Designing a minibinder for a Mesorhizobium DNA ligase

The target is an ATP-dependent DNA ligase, or possibly one domain of it, from an unclassified Mesorhizobium.

Target sequence: MDIIGVLREAGKPPMVLMADKGRYMGGAFVTFKADKRQALWDRVQGKVGAPPPKGMAKQKAEWLKPGLVGRVKFLKGEETLRHASLKDFREK

Starting binder, 86 residues: SEEERERLRYRIIRRIRYIIKKYKNLTRDEIEYLKYILFMLEKDDFDEDIAKNVIVYVKELKEKYGSKDFEELYNELKYYLRLLRQ

Predicted structure:
């Protein structure tokens, strides 16, 4: 899946926004240890500056230029809630 | 001390589990973030940067719900951050 944006506001969990073939698929929590999380942010920093995707102008996010991809897995939780987590990332 | 930090980590984990169980009026987003905090604490990956963000959020929960449970969570997290900086 493509990583098309990030959420890293103070007071909010760090998340990546995911799309598959241009379709928004949702957000995934960044659950990495500090060093891998920083590596992700370093790659993200070079791609910040894209306009919001179509229909997502209301979503507050740092939108990314193409080329960053990641794998996600749903986290287990209470039956009423499921979370995706980012398991890996790379550049295309 | 490292032993003191580890004891506090488990105390915070237990408190968050209790809050999720007790507070039926938590929003979906609040439950999701509390579960994220649990996940990071349980794997012992709750570093200084995460702690700073979480403290900001838990302060908002303390103000919103006004309960002793959230106040104690807030205080425990501030203490945990102090121990991380040692």
């Amino acid at each position: 899946m493509d990583i098309i944006g990030v959420l890293r506001e103070a007071g909010k969990p760090p998340m990546v926004l995911m799309a598959d073939k241009g379709r928004y698929m949702g957000g995934a929590f960044v659950t990495f240890k500090a060093d891998k999380r920083q590596a992700l942010w370093d790659r993200v920093q070079g791609k910040v500056g894209a306009p919001p995707p179509k229909g997502m102008a209301k979503q507050k996010a740092e939108w990314l230029k193409p080329g960053l991809v990641g794998r996600v897995k749903f986290l287990k939780g209470e039956e009423t809630l499921r979370h995706a987590s980012l398991k890996d990332f790379r550049e295309k | 001390s490292e032993e003191e930090r580890e004891r506090l980590r488990y105390r915070i984990i237990r408190r968050i589990r209790y809050i999720i169980k007790k507070y039926k009026n938590l929003t979906r987003d609040e439950i999701e973030y509390l579960k994220y905090i649990l996940f990071m604490l349980e794997k012992d990956d709750f570093d200084e940067d995460i702690a700073k963000n979480v403290i900001v959020y838990v302060k908002e929960l303390k103000e919103k719900y006004g309960s002793k449970d959230f106040e104690e969570l807030y205080n425990e997290l501030k203490y945990y951050l102090r121990l991380l900086r040692q």

The site is mostly loops. It includes target residues Glu9 to Pro14, a stretch from Phe29 in a strand to Arg37 in a helix, and a patch from Leu75 to His83. The binder faces it with helices 2 and 3 and their connecting loop.

Every structure and every effect on binding here is computed, not measured. Each round mutates the parent, the best design so far. Residues below belong to the binder unless marked as the target's.

1. Q: Is the predicted effect of Y33D with I50V on affinity positive, negative, or null? A: Strongly negative, so the parent stays. Tyr33 in helix 2 lies against target Gly11, Lys12 and Pro13, while Ile50 in helix 3 meets target Arg37. The variant cannot be placed reliably. Both mutations remove nonpolar surface, and either could be responsible.

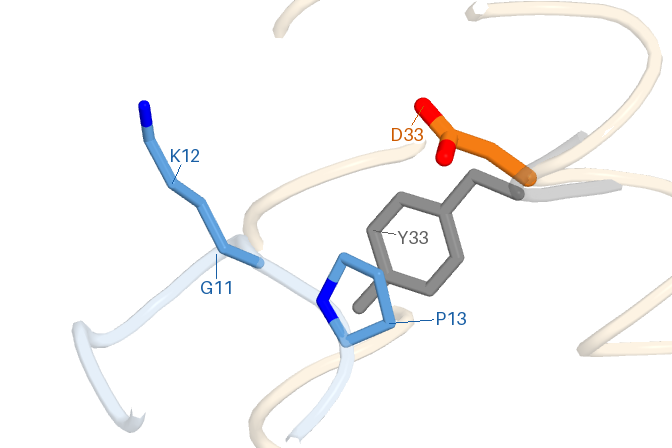
Y33D overlaid on the parent's pose, with the old side chain gray, the new one orange, and target Gly11, Lys12 and Pro13 blue. The close-ups each come from a single predicted structure, whose polar contacts are dashed; only those that persist from model to model count as bonds in the text.

2. Q: Is it true that Y36V would leave binding unaffected? A: No, predicted binding drops sharply, and the parent is kept. Tyr36 in helix 2 spans target Pro13, Pro14, Phe29 and Thr31. With valine, no dependable arrangement emerges, suggesting that this parent relies on the broad ring to seat itself.

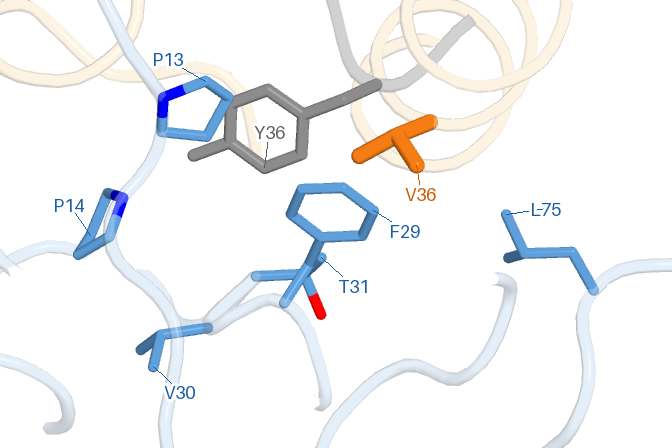
Y36V among target Pro13, Pro14, Phe29 and Thr31.

3. Q: Judge the I20A and K43F variant: does predicted binding drop? A: Yes, steeply, and both mutations are discarded. Lys43 in helix 2 hydrogen-bonds to the backbone of target Thr31, which a phenylalanine side chain cannot do. Ile20 in helix 1 has no lasting target contact but may support the fold. Either loss could explain why the variant's placement becomes uncertain.

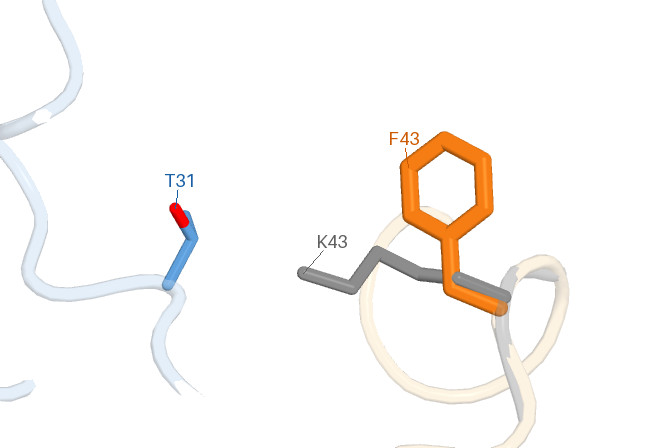
K43F overlaid on the parent's pose beside target Thr31.

4. Q: Is the modelled effect of Y57F with E72K positive, negative, or null? A: Positive, and this variant becomes the parent. Position 57 in helix 3 rests on target Gly11 with or without its hydroxyl. Position 72 in helix 4 has no consistent target contact with either charge. The contacts do not explain the gain.

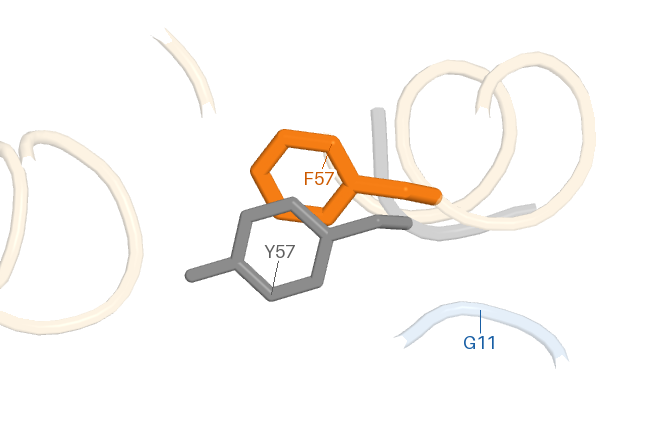
Y57F beside target Gly11.

5. Q: Would I50E with F57Y leave binding unaffected? A: No, predicted binding falls greatly, so the parent stands. Ile50 and Phe57 touch target Arg37 and Gly11, respectively, but the variant has no clear binding position. The starting design accommodates Tyr57, so suspicion falls on Glu50. The arginine's hydrocarbon stem may prefer a nonpolar neighbor.

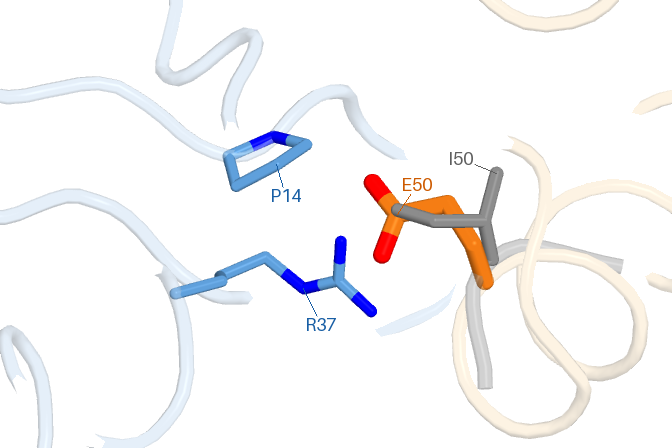
I50E overlaid on the parent's pose near target Pro14 and Arg37.

6. Q: Judge the E32D variant: does computed binding drop? A: No, it holds about steady, and the parent keeps Glu32. Shortening this helix 2 acid trades a hydrogen bond to target His83 for a salt bridge with target Arg82. Lys35 also loses its salt bridge to target Glu78. In this parent, the changes seem to balance.

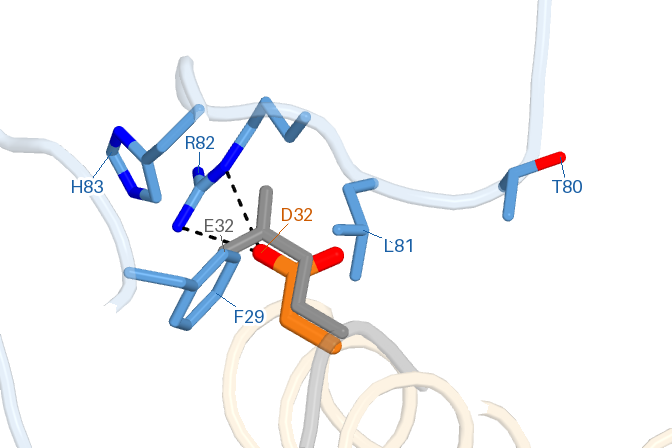
E32D near target Leu81, Arg82 and His83.

7. Q: Is the expected effect of Y33W with D47F on affinity positive, negative, or null? A: Strongly negative, and neither is kept. Tryptophan adds bulk where Tyr33 meets target Gly11 to Pro13. In the connecting loop, Asp47 touches target Ala34 and forms a salt bridge with target Arg37, which phenylalanine cannot replace. The modelled complex is unreliable, and the two effects cannot be separated.

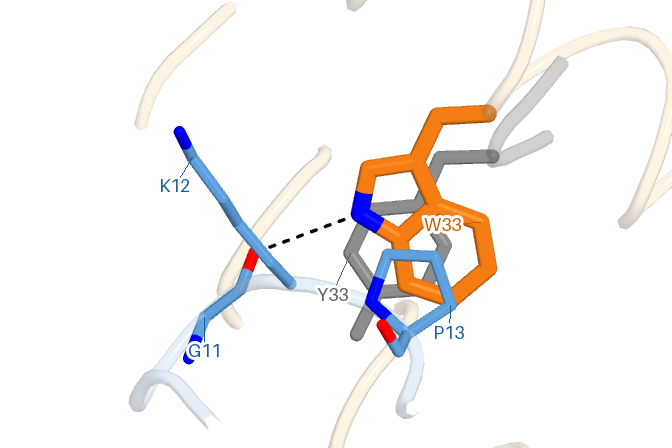
Y33W beside target Gly11, Lys12 and Pro13.

8. Q: Is it true that F39L would leave predicted binding unaffected? A: Yes, essentially, and Phe39 stays. Both side chains reach from helix 2 to target Thr31, so this contact appears not to require an aromatic ring.

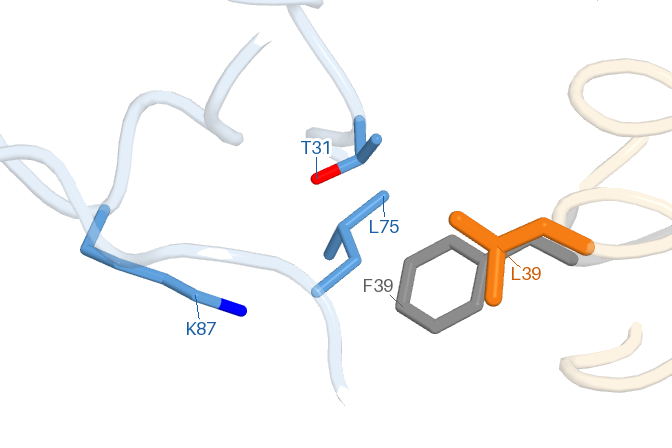
F39L with target Thr31, Leu75 and Lys87.

9. Q: Judge the D45E and D47S variant: does modelled binding drop? A: Yes, by a wide margin, leaving the parent in place. Asp45 in the loop lies against target Lys33, and Asp47 pairs with target Arg37. The variant finds no convincing fit. Glu45 preserves its charge while Ser47 does not, making loss of the salt bridge a plausible but unproven cause.

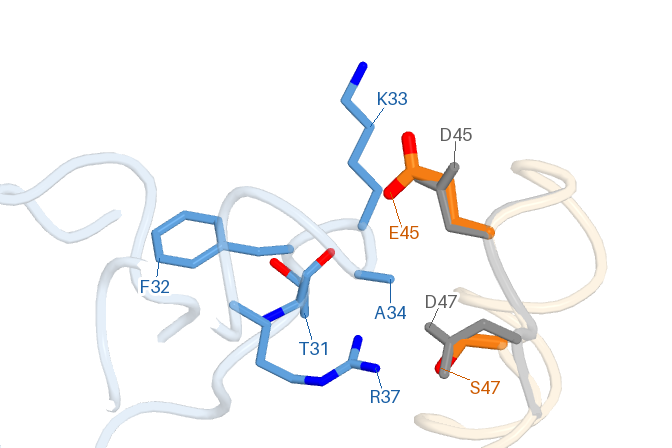
D47S and D45E overlaid on the parent's pose near target Lys33, Ala34 and Arg37.

10. Q: Is the predicted effect of R28L with D45K positive, negative, or null? A: Positive, and both carry forward. Arg28 in helix 2 puts a positive charge near target Arg82, whereas Leu28 nestles against that residue, probably relieving repulsion. Lys45 keeps the contact with target Lys33 and takes over from Lys43 in bonding to the backbone of target Thr31. Lys35 loses its salt bridge to target Glu78. Either mutation, or both, may supply the gain.

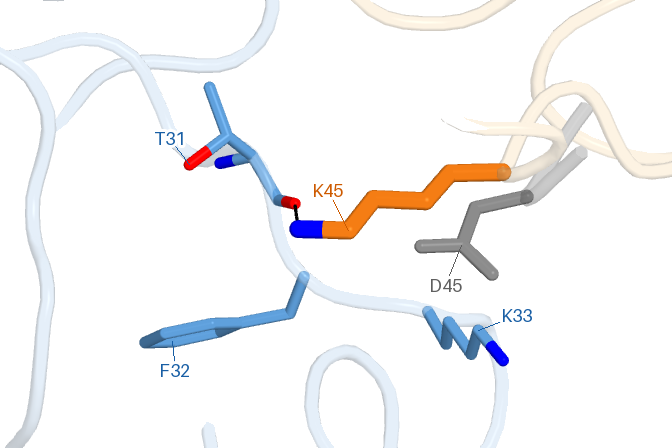
D45K beside target Thr31, Phe32 and Lys33.

11. Q: Would L28Y with E32Y leave binding unaffected? A: No, computed binding drops heavily, and the pair is rejected. Tyr28 keeps the contact with target Arg82 and adds a hydrogen bond to target His83. Tyr32 touches target Leu75 and His83 and bonds to target Glu78. These additions apparently cannot replace Glu32's salt bridge and backbone hydrogen bond to target Arg82, though Tyr28 may also carry a cost.

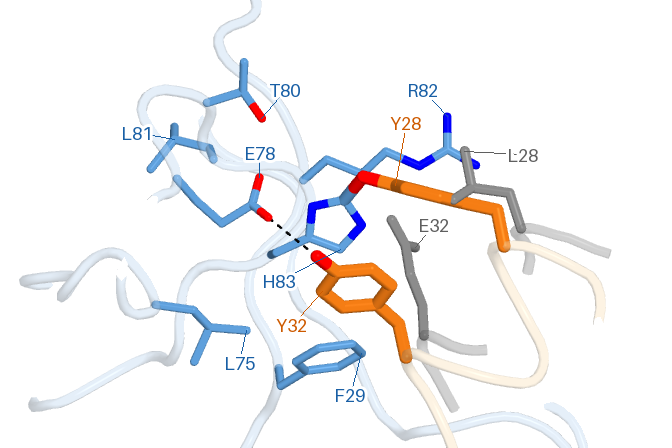
E32Y and L28Y among target Leu75, Glu78, Arg82 and His83.

12. Q: Judge the F39D and K45D variant: does predicted binding drop? A: Yes, and the parent remains. Phe39 covers target Thr31 and Leu75, while the short, charged Asp39 only grazes that threonine. Asp45 still meets target Lys33, but the backbone bond to target Thr31 passes back to Lys43. Both changes may contribute.

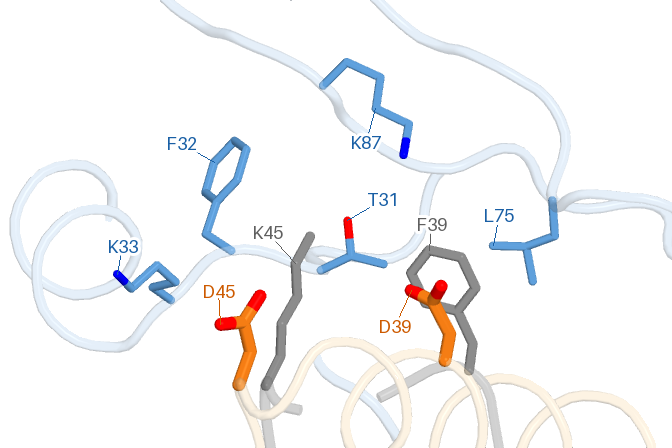
K45D and F39D near target Thr31, Lys33 and Leu75.

13. Q: Is the computed effect of F39V on affinity positive, negative, or null? A: Negative, so Phe39 is retained. Valine loses target Leu75 and scarcely reaches target Thr31. Since leucine is tolerated in round 8, this position probably needs length as well as nonpolar character.

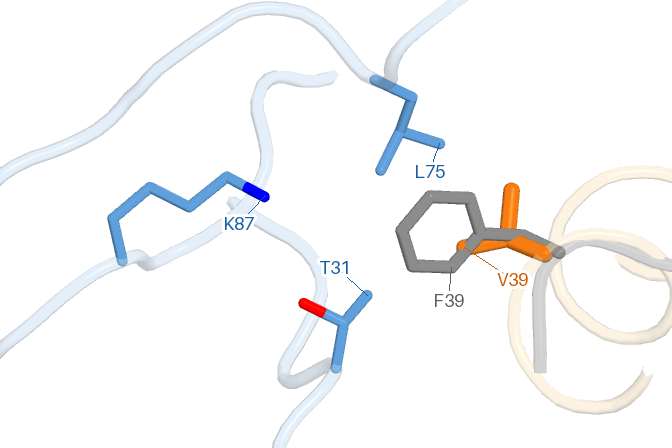
F39V with target Thr31, Leu75 and Lys87.

14. Q: Is it true that K35N with V56T would leave binding unaffected? A: No, binding is predicted to drop, and neither is adopted. Lys35 in helix 2 hydrogen-bonds to target Thr80 and leans on target Leu81, and the shorter asparagine sustains neither contact. Position 56 in helix 3 still touches target Gly11. Lost reach at 35 is a likely cause, although threonine's polarity could also matter.

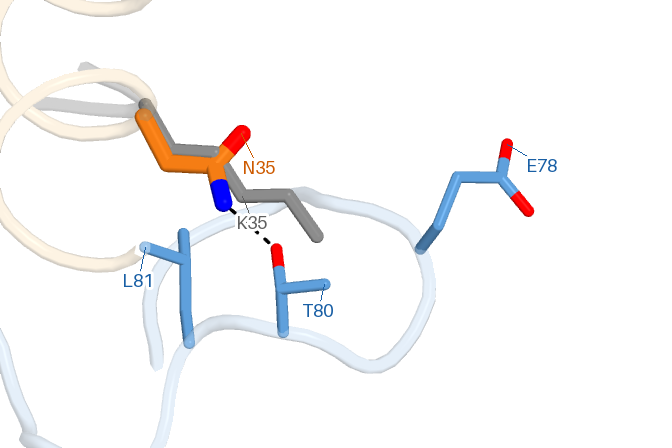
K35N near target Glu78, Thr80 and Leu81.

15. Q: Judge Y36V on the current parent: does predicted binding drop? A: No, it climbs, giving a new parent. Tyr36 touches target Pro13, Pro14, Phe29 and Thr31 and bonds to the backbone of target Val30. Val36 keeps only target Phe29. Tyr33 also loses target Gly11, and Asn53 loses target Ala10. However, Glu32 gains contacts with target Phe29 and His83, including a bond to the histidine's backbone. The smaller side chain may let helix 2 settle toward that patch. The contrast with round 2 suggests that this depends on mutations adopted since.

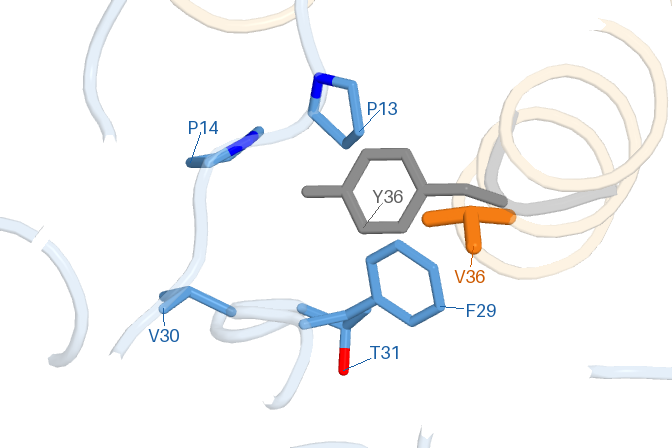
Y36V among target Pro13, Pro14, Phe29, Val30 and Thr31.

16. Q: Is the expected effect of Y33L on affinity positive, negative, or null? A: Strongly negative, so Tyr33 stays. Its ring lies along target Lys12 and Pro13, and with leucine the binder's position is unresolved. Flat aromatic rings often stack well against proline, which branched leucine may fail to mimic.

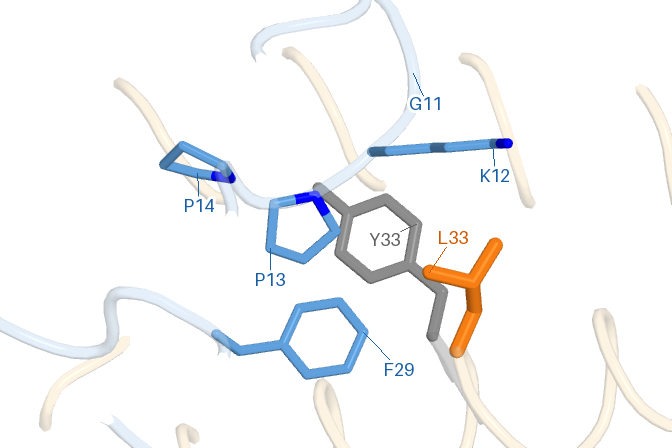
Y33L near target Gly11, Lys12, Pro13 and Pro14.

17. Q: Would L28I with E32D leave binding unaffected? A: No, modelled binding drops sharply, and the parent is kept. Leu28 and Ile28 both merely brush target Arg82. Glu32 contacts target Phe29 and Leu81 and bonds to target Arg82 and His83, whereas Asp32 retains only target Leu81. Asp47 gains a backbone bond to target Ala34, but Phe39 loses target Leu75. Glutamate's reach seems more important here than in round 6, though Ile28 may contribute.

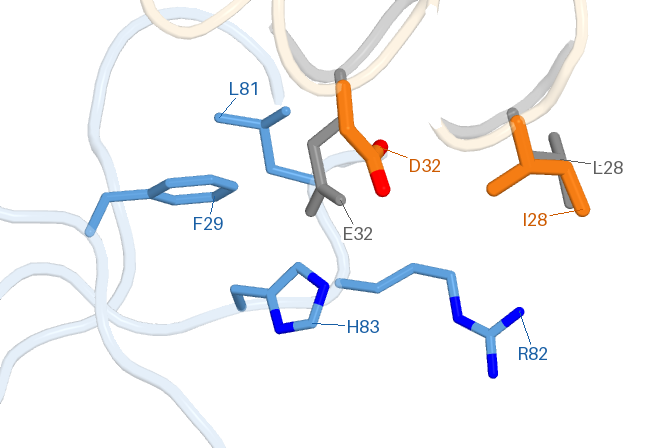
E32D and L28I near target Phe29, Leu81, Arg82 and His83.

The best design overall comes from round 15. It carries R28L, Y36V, D45K, Y57F and E72K, has a confidently modelled interface, and is predicted to bind far better than the start.

Final sequence: SEEERERLRYRIIRRIRYIIKKYKNLTLDEIEYLKVILFMLEKDKFDEDIAKNVIVFVKELKEKYGSKDFEKLYNELKYYLRLLRQ

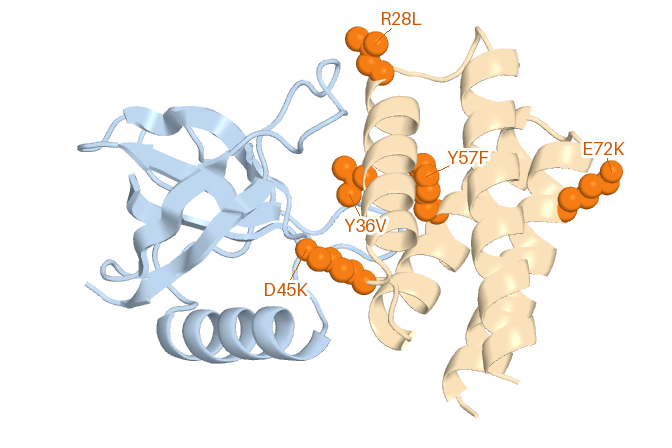
The final complex, with the target pale blue, the binder pale orange, and side chains that differ from the start as orange spheres.

What does this target want from a binder? The predictions favor an interface centered on helix 2. It offers glutamate at 32 to target Arg82 and His83, tyrosine at 33 to target Lys12 and Pro13, and phenylalanine or leucine at 39 to target Thr31. Position 36 depends on context, with tyrosine favored in the starting design and valine alongside the other retained mutations.

Less certainly, since the evidence comes from paired mutations, the predictions favor Leu28 near target Arg82, Lys35 reaching target Thr80, Lys45 bonding to the backbone of target Thr31, Asp47 and Ile50 around target Arg37, and nonpolar Val56 and Phe57 over target Gly11. They disfavor replacing Tyr33, placing a short side chain at 39, removing the acid at 47, and shortening or enlarging Glu32 once it engages the target's backbone.